# Nanobody substitutions at the interface with CbpM

The target was the chaperone modulatory protein CbpM from Acetobacteraceae.

Target sequence: MITLETLCMRIGNVPQDEVLGWIDSDWLRPEGGRGHYLFREIDEARARLILELRDDMGINTEGMPVVLSLLDQLYAARRQMLRLREAISVPRENELRSRLRALLASTQD

Starting nanobody, numbered sequentially along its chain: EVKLVESGGGLVQPGGSLRLSCAASGFLLTFLILGWYRQTPGKQRDLVADIDLFGGTIVGDSVKGRFTISRDNTKNTVYLQMNSLKPEDTAVYYCAARYIFSGPPDYWGQGTQVTVSS

Modelled complex:
């Protein structure tokens, strides 16, 4: 975990007050509390994303929570898909044949 | 426009190690899923490993435990640490970038040759 000062340096020397504003707006949710925030790698990635959305795509303050919510949902869906792929990536041979037969039985689409 | 420049390929003995680097530049780099693919002649490019915005990774089954992908967002660089190299790891390695849920990668580097031979 890293401090607010270290985070601000890492993401391009962003003023600390700006990041505190993101926390107040619930765009970023670090551990700890005011004056003692601790940031994980996922918090740093989210802070970099906020900068790219604002500076490169021109997302304004009113749009930012909507965009962040949609991205959160997309990455949640990716995690679900990866868990599903892992669950089916090593089927036993008999299970693979059963799945293939089921797919062939549903050819009406 | 996204540009990807690979480095670190070369000749190495079996059991050896190499570290590949890919410097990325362009638009919305943090948003992209960055990864490494490899290709032997006559075959399709196969995923070796990728890493997303939040550090989520996929690593190909044939290289699990031997290869590690990492990402330095301050330098916009992705690395592939390759340990315990085998002759079957010989290929052209490509850095690639894609959007989430896109099919094949949208952007490719030039490729770097890795040769594992006595």
């Amino acid at each position: 975990m890293i401090t607010l000062e270290t985070l601000c340096m890492r993401i391009g020397n962003v003023p600390q007050d700006e990041v505190l504003g993101w926390i107040d707006s619930d765009w970023l949710r670090p551990e700890g509390g005011r004056g003692h925030y601790l940031f994980r790698e996922i918090d740093e990635a989210r802070a970099r994303l906020i900068l790219e959305l604002r500076d490169d795509m021109g997302i304004n303050t009113e749009g930012m929570p909507v965009v962040l919510s949609l991205l959160d949902q997309l990455y949640a869906a990716r995690r679900q898909m990866l868990r599903l792929r892992e669950a089916i990536s090593v089927p036993r041979e008999n299970e693979l044949r059963s799945r293939l037969r089921a797919l062939l039985a549903s050819t009406q689409d | 426009e996204v540009k990807l420049v690979e480095s670190g390929g070369g000749l190495v003995q079996p059991g050896g190690s190499l570290r590949l680097s890919c410097a990325a530049s362009g638009f919305l780099l943090t948003f992209l899923i960055l990864g490494w693919y490899r290709q032997t002649p006559g075959k399709q490019r196969d995923l070796v490993a990728d890493i997303d915005l939040f550090g989520g990774t996929i690593v190909g089954d044939s290289v699990k435990g031997r290869f590690t992908i990492s990402r330095d967002n301050t330098k916009n660089t992705v690395y592939l640490q390759m340990n315990s190299l085998k002759p079957e790891d010989t290929a052209v390695y490509y850095c690639a970038a894609r959007y989430i849920f896109s099919g094949p990668p949208d952007y490719w580097g030039q490729g770097t040759q890795v040769t594992v031979s006595s």

Every structure and outcome here reflects a computed view of the interface, and none was measured in a laboratory.

## Round 1

Ile33Gln in CDR1 came with Ile100Trp and Phe101Tyr in CDR3. All three original residues lay against target Arg78, and the CDR3 pair also covered target Leu74, Tyr75, Ala77 and Met81. The predicted result was a regression from the parent, the best design so far, which was kept. The variant could not be placed reliably on the target. Added bulk or polarity may have suited this largely hydrophobic patch poorly.

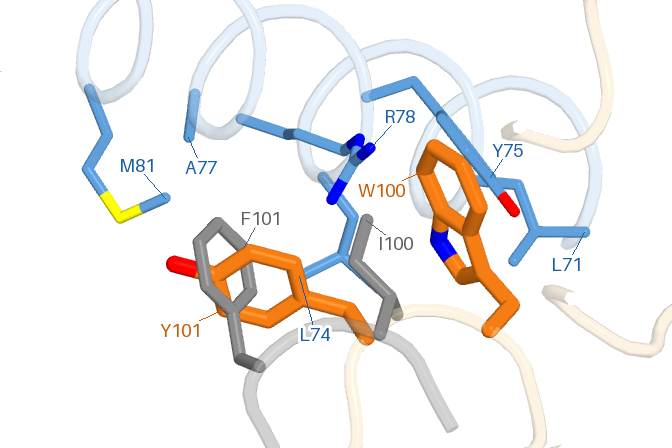
Phe101Tyr and Ile100Trp are overlaid on the parent's pose, with old side chains in gray, new ones in orange and target residues, including Leu74, Tyr75 and Arg78, in blue. Only one of the repeated predictions is pictured each time, with dashes for its possible hydrogen bonds; only those that persist from model to model count as bonds in the text.

## Round 2

Leu29Ile changed a CDR1 residue that grazed target Glu52. In CDR2, Asp50Ser and Asp52Glu replaced aspartates salt-bridged to target Arg78, the latter also resting on target Tyr75. With these applied, predicted binding went down, and the parent stayed. No dependable pose emerged, perhaps because removing one carboxylate and moving the other outward spoiled the pairing with the arginine.

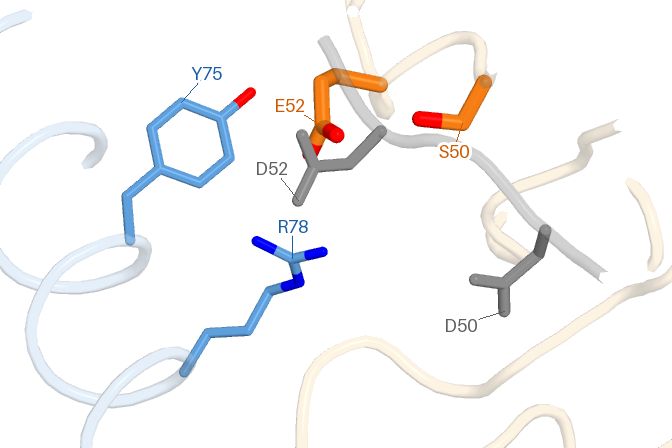
Asp52Glu and Asp50Ser are shown beside target Tyr75 and Arg78.

## Round 3

Leu29Lys alone replaced the leucine at the edge of target Glu52. What it did was boost predicted binding, giving a new parent. The lysine formed a salt bridge with that glutamate, while binder Phe31 gained a backbone hydrogen bond to it and contact with target Leu49. A complementary charge probably made better use of this acidic neighbor than leucine had.

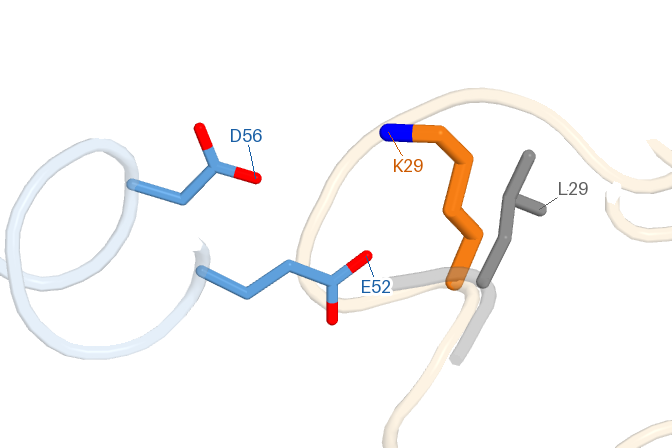
Leu29Lys appears with target Glu52 and Asp56.

## Round 4

Phe27Met replaced a CDR1 ring that lay against target Asp56 and Met57. The prediction showed essentially no change from the parent, which was retained. Methionine kept only the aspartate contact, and binder Phe31 lost its backbone bond to target Glu52. An aromatic ring seemed dispensable here.

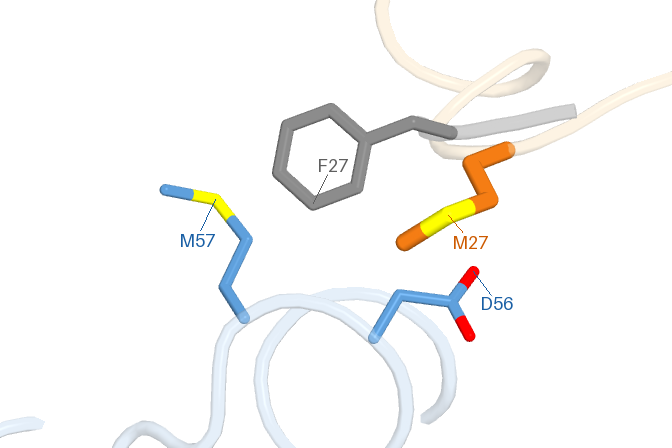
Phe27Met is drawn beside target Asp56 and Met57.

## Round 5

Phe101Arg put a charge where the CDR3 ring had covered target Leu74, Ala77, Arg78 and Met81. Once it was applied, expected binding fell, and the substitution was dropped. The arginine only brushed target Asp109, and binder Phe31 lost its backbone bond to target Glu52. A positive charge was plausibly unwelcome on a hydrophobic patch beside the target's own arginine.

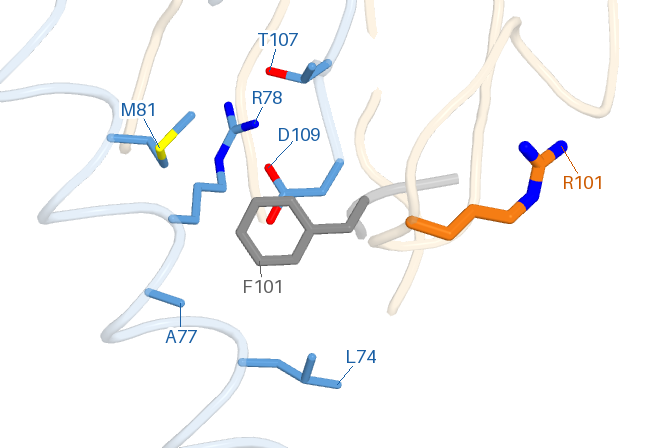
Phe101Arg is shown with target Leu74, Arg78, Met81 and Asp109.

## Round 6

Thr30Ser, Phe31Leu and Phe101Gly came together. In CDR1, Thr30 had hydrogen-bonded to target Glu52, while Phe31 touched target Leu49 and Leu71 and bonded through its backbone to Glu52 and Tyr75. Binder Phe101 had covered the patch around target Met81. Their effect was to strengthen predicted binding, and all three were carried forward.

Serine preserved the threonine's bonds. Leucine lost the backbone bonds but nestled against target Leu49, Leu71 and Tyr75, and binder Leu28 gained a backbone bond to target Asp56. Glycine made no lasting contact, so a better CDR1 fit may have outweighed the missing ring, although no substitution was isolated.

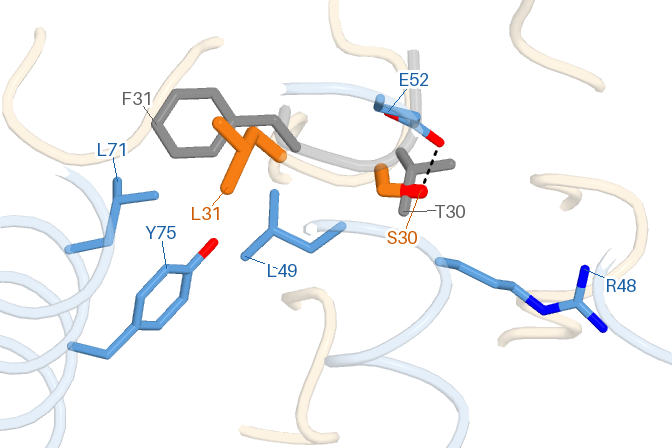
Phe31Leu and Thr30Ser appear among target Leu49, Glu52, Leu71 and Tyr75.

## Round 7

This round combined Leu28Ile, Phe54Ile and Arg98Ser. Leu28 in CDR1 had touched target Glu52, Leu53 and Met57, Phe54 in CDR2 had met target Ile42, Ala45 and Tyr75, and Arg98 in CDR3 had sat near target Arg78. The modelled result was a step back, and the parent stood.

Binder Ile28 lacked the backbone bond to target Asp56, Ile54 missed target Ala45, and Ser98 made no stable contact. Isoleucine branches close to the backbone and may have fitted less well at either site.

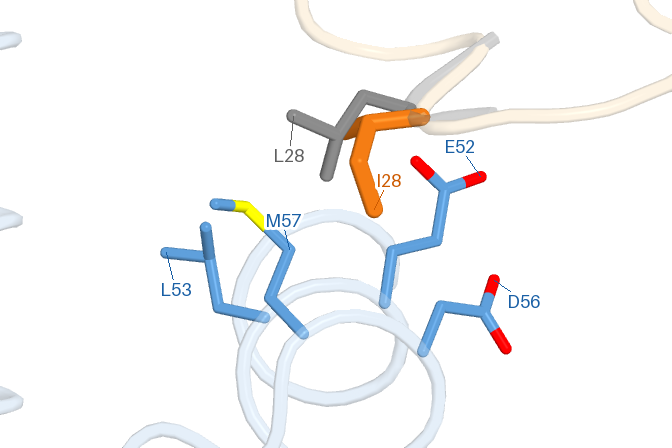
Leu28Ile is shown with target Glu52, Leu53, Asp56 and Met57.

## Round 8

Leu31Asp replaced the CDR1 leucine seated against target Leu49, Leu71 and Tyr75. With this single change, predicted binding dropped sharply, so leucine stayed. The complex had no trustworthy arrangement. The likely cause was the cost of stripping water from a carboxylate on a hydrophobic surface that had accepted both phenylalanine and leucine.

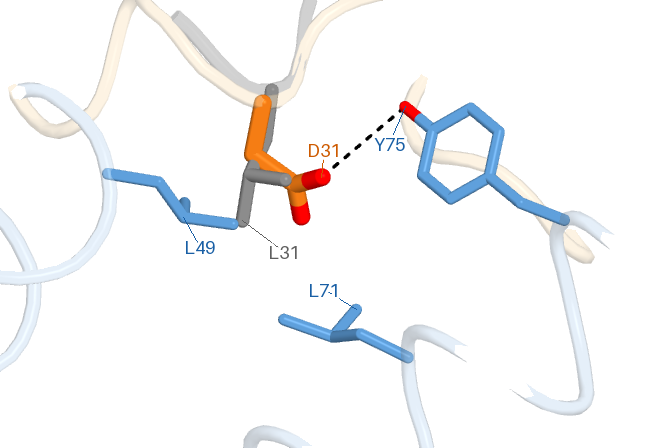
Leu31Asp is drawn with target Leu49, Leu71 and Tyr75.

## Round 9

Ser30Gln, Gly56Phe and Ile100Lys altered all three loops. The serine had hydrogen-bonded to target Glu52, the glycine backbone to target Arg78, and the isoleucine had rested on target Leu74, Tyr75 and Arg78. What the set did was greatly reduce expected binding, and it was discarded. Without a reliable pose the cause stayed uncertain, though lysine beside the target's arginine was a plausible liability.

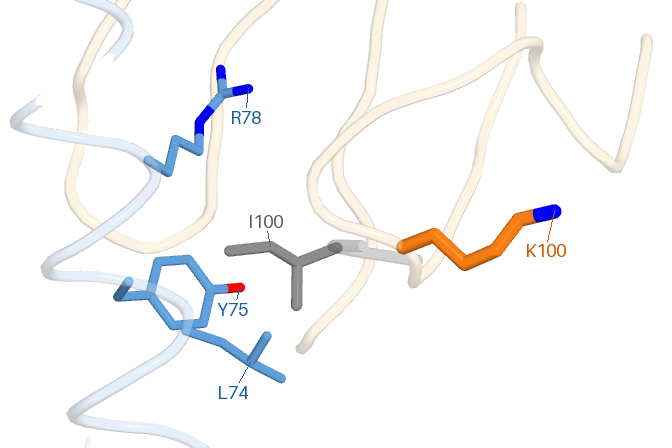
Ile100Lys is overlaid on the parent's pose near target Leu74, Tyr75 and Arg78.

## Round 10

Phe54Leu and Thr57Ala both lay in CDR2, where the ring had contacted target Ile42, Ala45 and Tyr75 and the threonine had skimmed target Leu82. The pair registered as a predicted improvement and became the parent.

Leucine kept target Ile42 and Tyr75, and alanine lightly touched target Arg78 and Leu82. Binder Leu53 gained contact with target Tyr75 as binder Leu31 lost it. These small exchanges did not clearly explain the gain.

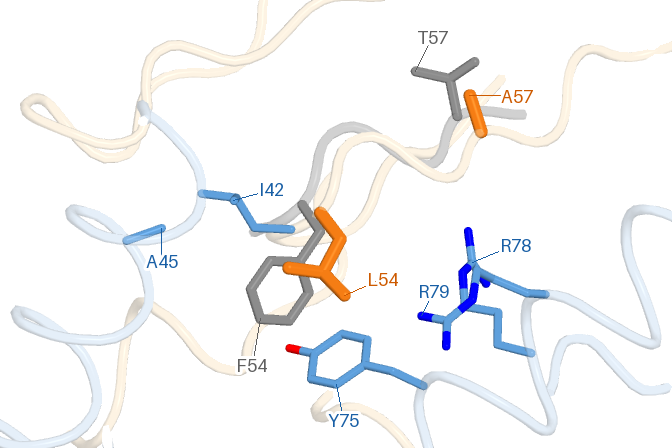
Phe54Leu and Thr57Ala appear with target Ile42, Ala45, Tyr75 and Arg78.

## Round 11

Leu53Ser and Gly56Leu replaced a CDR2 leucine lying on target Ala45 and Tyr75 and the glycine bonded to target Arg78. When both were applied, computed binding declined, and neither was kept.

The new leucine preserved the backbone bond and reached across target Arg78, Arg79 and Leu82. Serine, however, scarcely met target Tyr75, and binder Phe27 lost its contacts. Losing hydrophobic surface at binder position 53 probably cost more than the new packing returned.

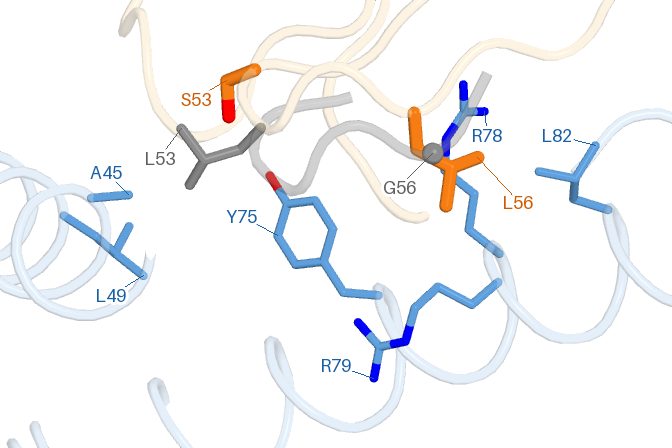
Gly56Leu and Leu53Ser are shown with target Ala45, Tyr75, Arg78, Arg79 and Leu82.

## Round 12

Ala57Val enlarged a CDR2 residue in faint contact with target Arg78 and Leu82. Its effect was to weaken predicted binding, so alanine remained. Valine grazed only the leucine, while binder Lys29 regained a lapsed salt bridge to target Glu52 and binder Asn73 met target Ala45. The contacts did not account for the decline.

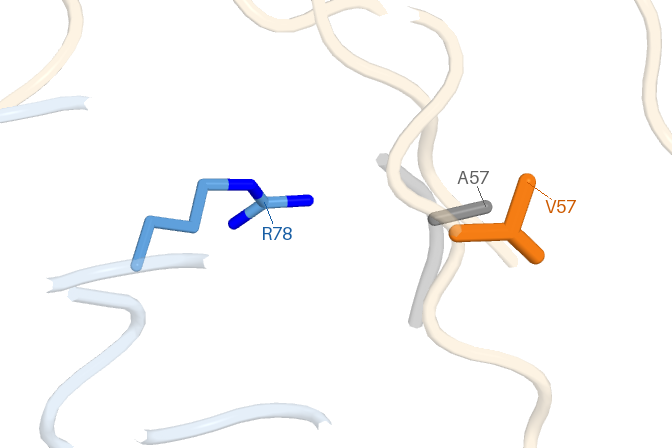
Ala57Val is drawn beside target Arg78.

## Round 13

Arg98Gln neutralized a CDR3 residue that sat near the like charge of target Arg78 and, in this parent, formed a salt bridge with target Asp109. The prediction was about level with the parent, which stayed. Glutamine found no steady partner, and binder Phe27 lost target Met57. Removing a repulsion and an attraction together may have cancelled out.

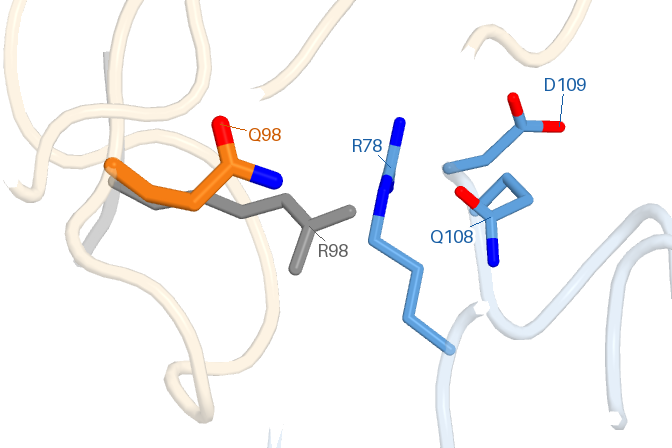
Arg98Gln appears with target Arg78, Gln108 and Asp109.

## Round 14

Asp50Asn and Arg98Lys changed the salt-bridge partners of target Arg78 and Asp109, respectively. With the pair in place, modelled binding went down, and the parent was retained. Lysine maintained its bridge, but asparagine offered the target arginine only a hydrogen bond. The lost negative charge was the likelier cause, though it was not tested alone.

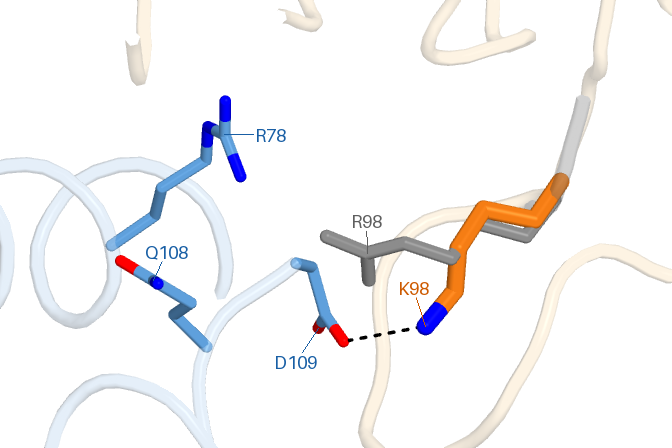
Arg98Lys is shown near target Arg78, Gln108 and Asp109.

## Round 15

Ile33Val, Leu54Phe and Gly56Leu came next. The isoleucine had leaned on target Arg78, the leucine on target Ile42 and Tyr75, and the glycine backbone had bonded to that same arginine. What they did together was raise predicted binding, producing a new parent.

Valine made little contact, but the restored phenylalanine added target Ala45 and Arg46. Binder Leu56 kept the backbone bond and covered target Arg78, Arg79 and Leu82, as in round 11, this time with binder Leu53 intact and reaching target Leu49. Broader CDR2 packing probably helped, despite some lost CDR1 contacts, but no single substitution could be credited.

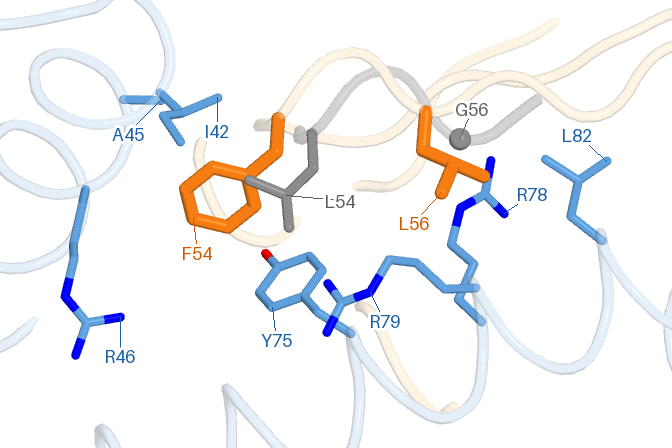
Leu54Phe and Gly56Leu appear among target Ile42, Arg46, Tyr75, Arg78 and Leu82.

## Round 16

Ser30Arg, Val33Ile and Ile58Thr replaced the serine bonded to target Glu52, the valine skirting target Arg78, and a CDR2 isoleucine lying along target Arg78 and Arg85. The computed result was a large regression, and the parent stood.

The new arginine paired with target Glu52 but also approached the positive target Arg48. Isoleucine restored packing at binder position 33, whereas threonine made only glancing contacts and binder Leu53 left target Ala45 and Leu49. Repulsion and looser CDR2 packing may both have contributed.

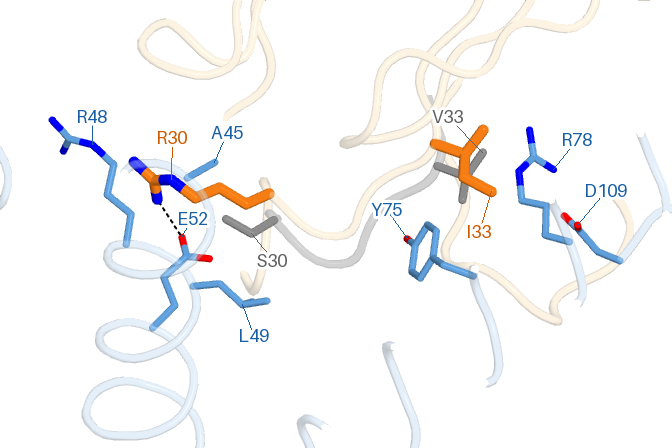
Ser30Arg and Val33Ile are drawn with target Arg48, Glu52 and Arg78.

## Round 17

Asp52Tyr and Leu53Arg in CDR2 accompanied Gly103Ser in CDR3. The aspartate had engaged target Tyr75 and Arg78, the leucine had touched target Ala45 and Leu49, and the glycine had no regular partner. With all three applied, expected binding fell steeply, and none was retained. No credible pose was found, plausibly because a salt bridge and a hydrophobic contact were removed at once.

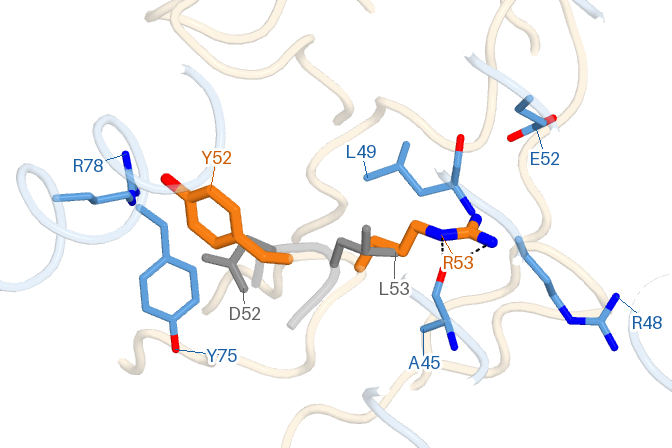
Leu53Arg and Asp52Tyr are shown with target Ala45, Leu49, Tyr75 and Arg78.

## Round 18

Asp52Gln alone replaced the aspartate that rested on target Tyr75 and formed a salt bridge with target Arg78. Its effect was to cut predicted binding severely, leaving the parent in place. The variant's position on the target was unresolved. Together with the glutamate and tyrosine variants, this suggested that the site needed both a negative charge and a short side chain.

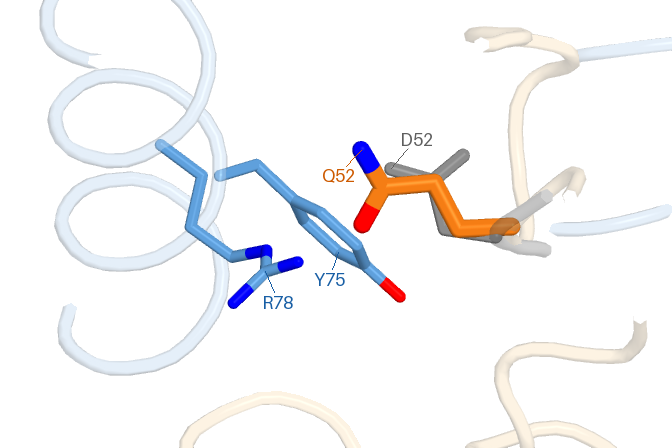
Asp52Gln appears beside target Tyr75 and Arg78.

## The best design and what the predictions favored

The best design came from round 15, with a confidently modelled interface and far better predicted binding than the start. It carried Leu29Lys, Thr30Ser, Phe31Leu, Ile33Val, Gly56Leu, Thr57Ala and Phe101Gly.

Final sequence: EVKLVESGGGLVQPGGSLRLSCAASGFLKSLLVLGWYRQTPGKQRDLVADIDLFGLAIVGDSVKGRFTISRDNTKNTVYLQMNSLKPEDTAVYYCAARYIGSGPPDYWGQGTQVTVSS

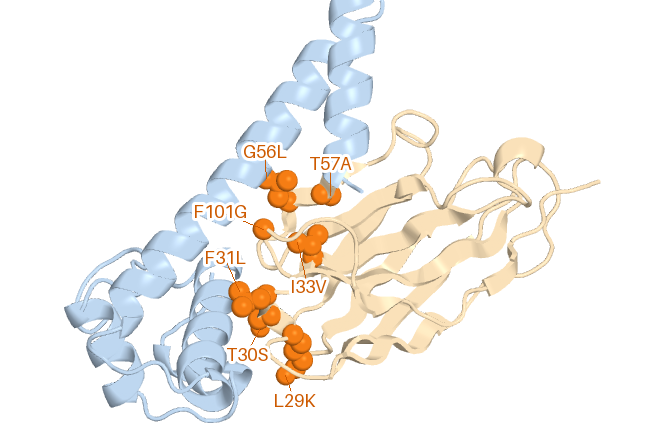
The whole final complex shows the target in pale blue and the binder in pale orange, with side chains that differ from the start as orange spheres.

On this helical surface, the predictions favored a binder that surrounded target Arg78. Binder Asp50 and Asp52 supplied short acidic side chains, while Leu56, Ile58 and Ile100 laid nonpolar surface along the arginine and its neighbors. Hydrophobic residues were also favored at binder position 31, facing target Leu49 and Leu71, and at positions 53 and 54, facing target Ile42, Ala45, Leu49 and Tyr75. Near target Glu52, the preferred binder residues were lysine at 29 and a small hydroxyl-bearing side chain at 30. Binder positions 27 and 98 appeared more tolerant, and 101 could do without its ring.

Single substitutions in the binder argued most directly against aspartate at 31, glutamine at 52, valine at 57 and arginine at 101. Less certainly, combined substitutions argued against neutralizing 50, lengthening 30, or placing polar or charged side chains at 53, 58 and 100.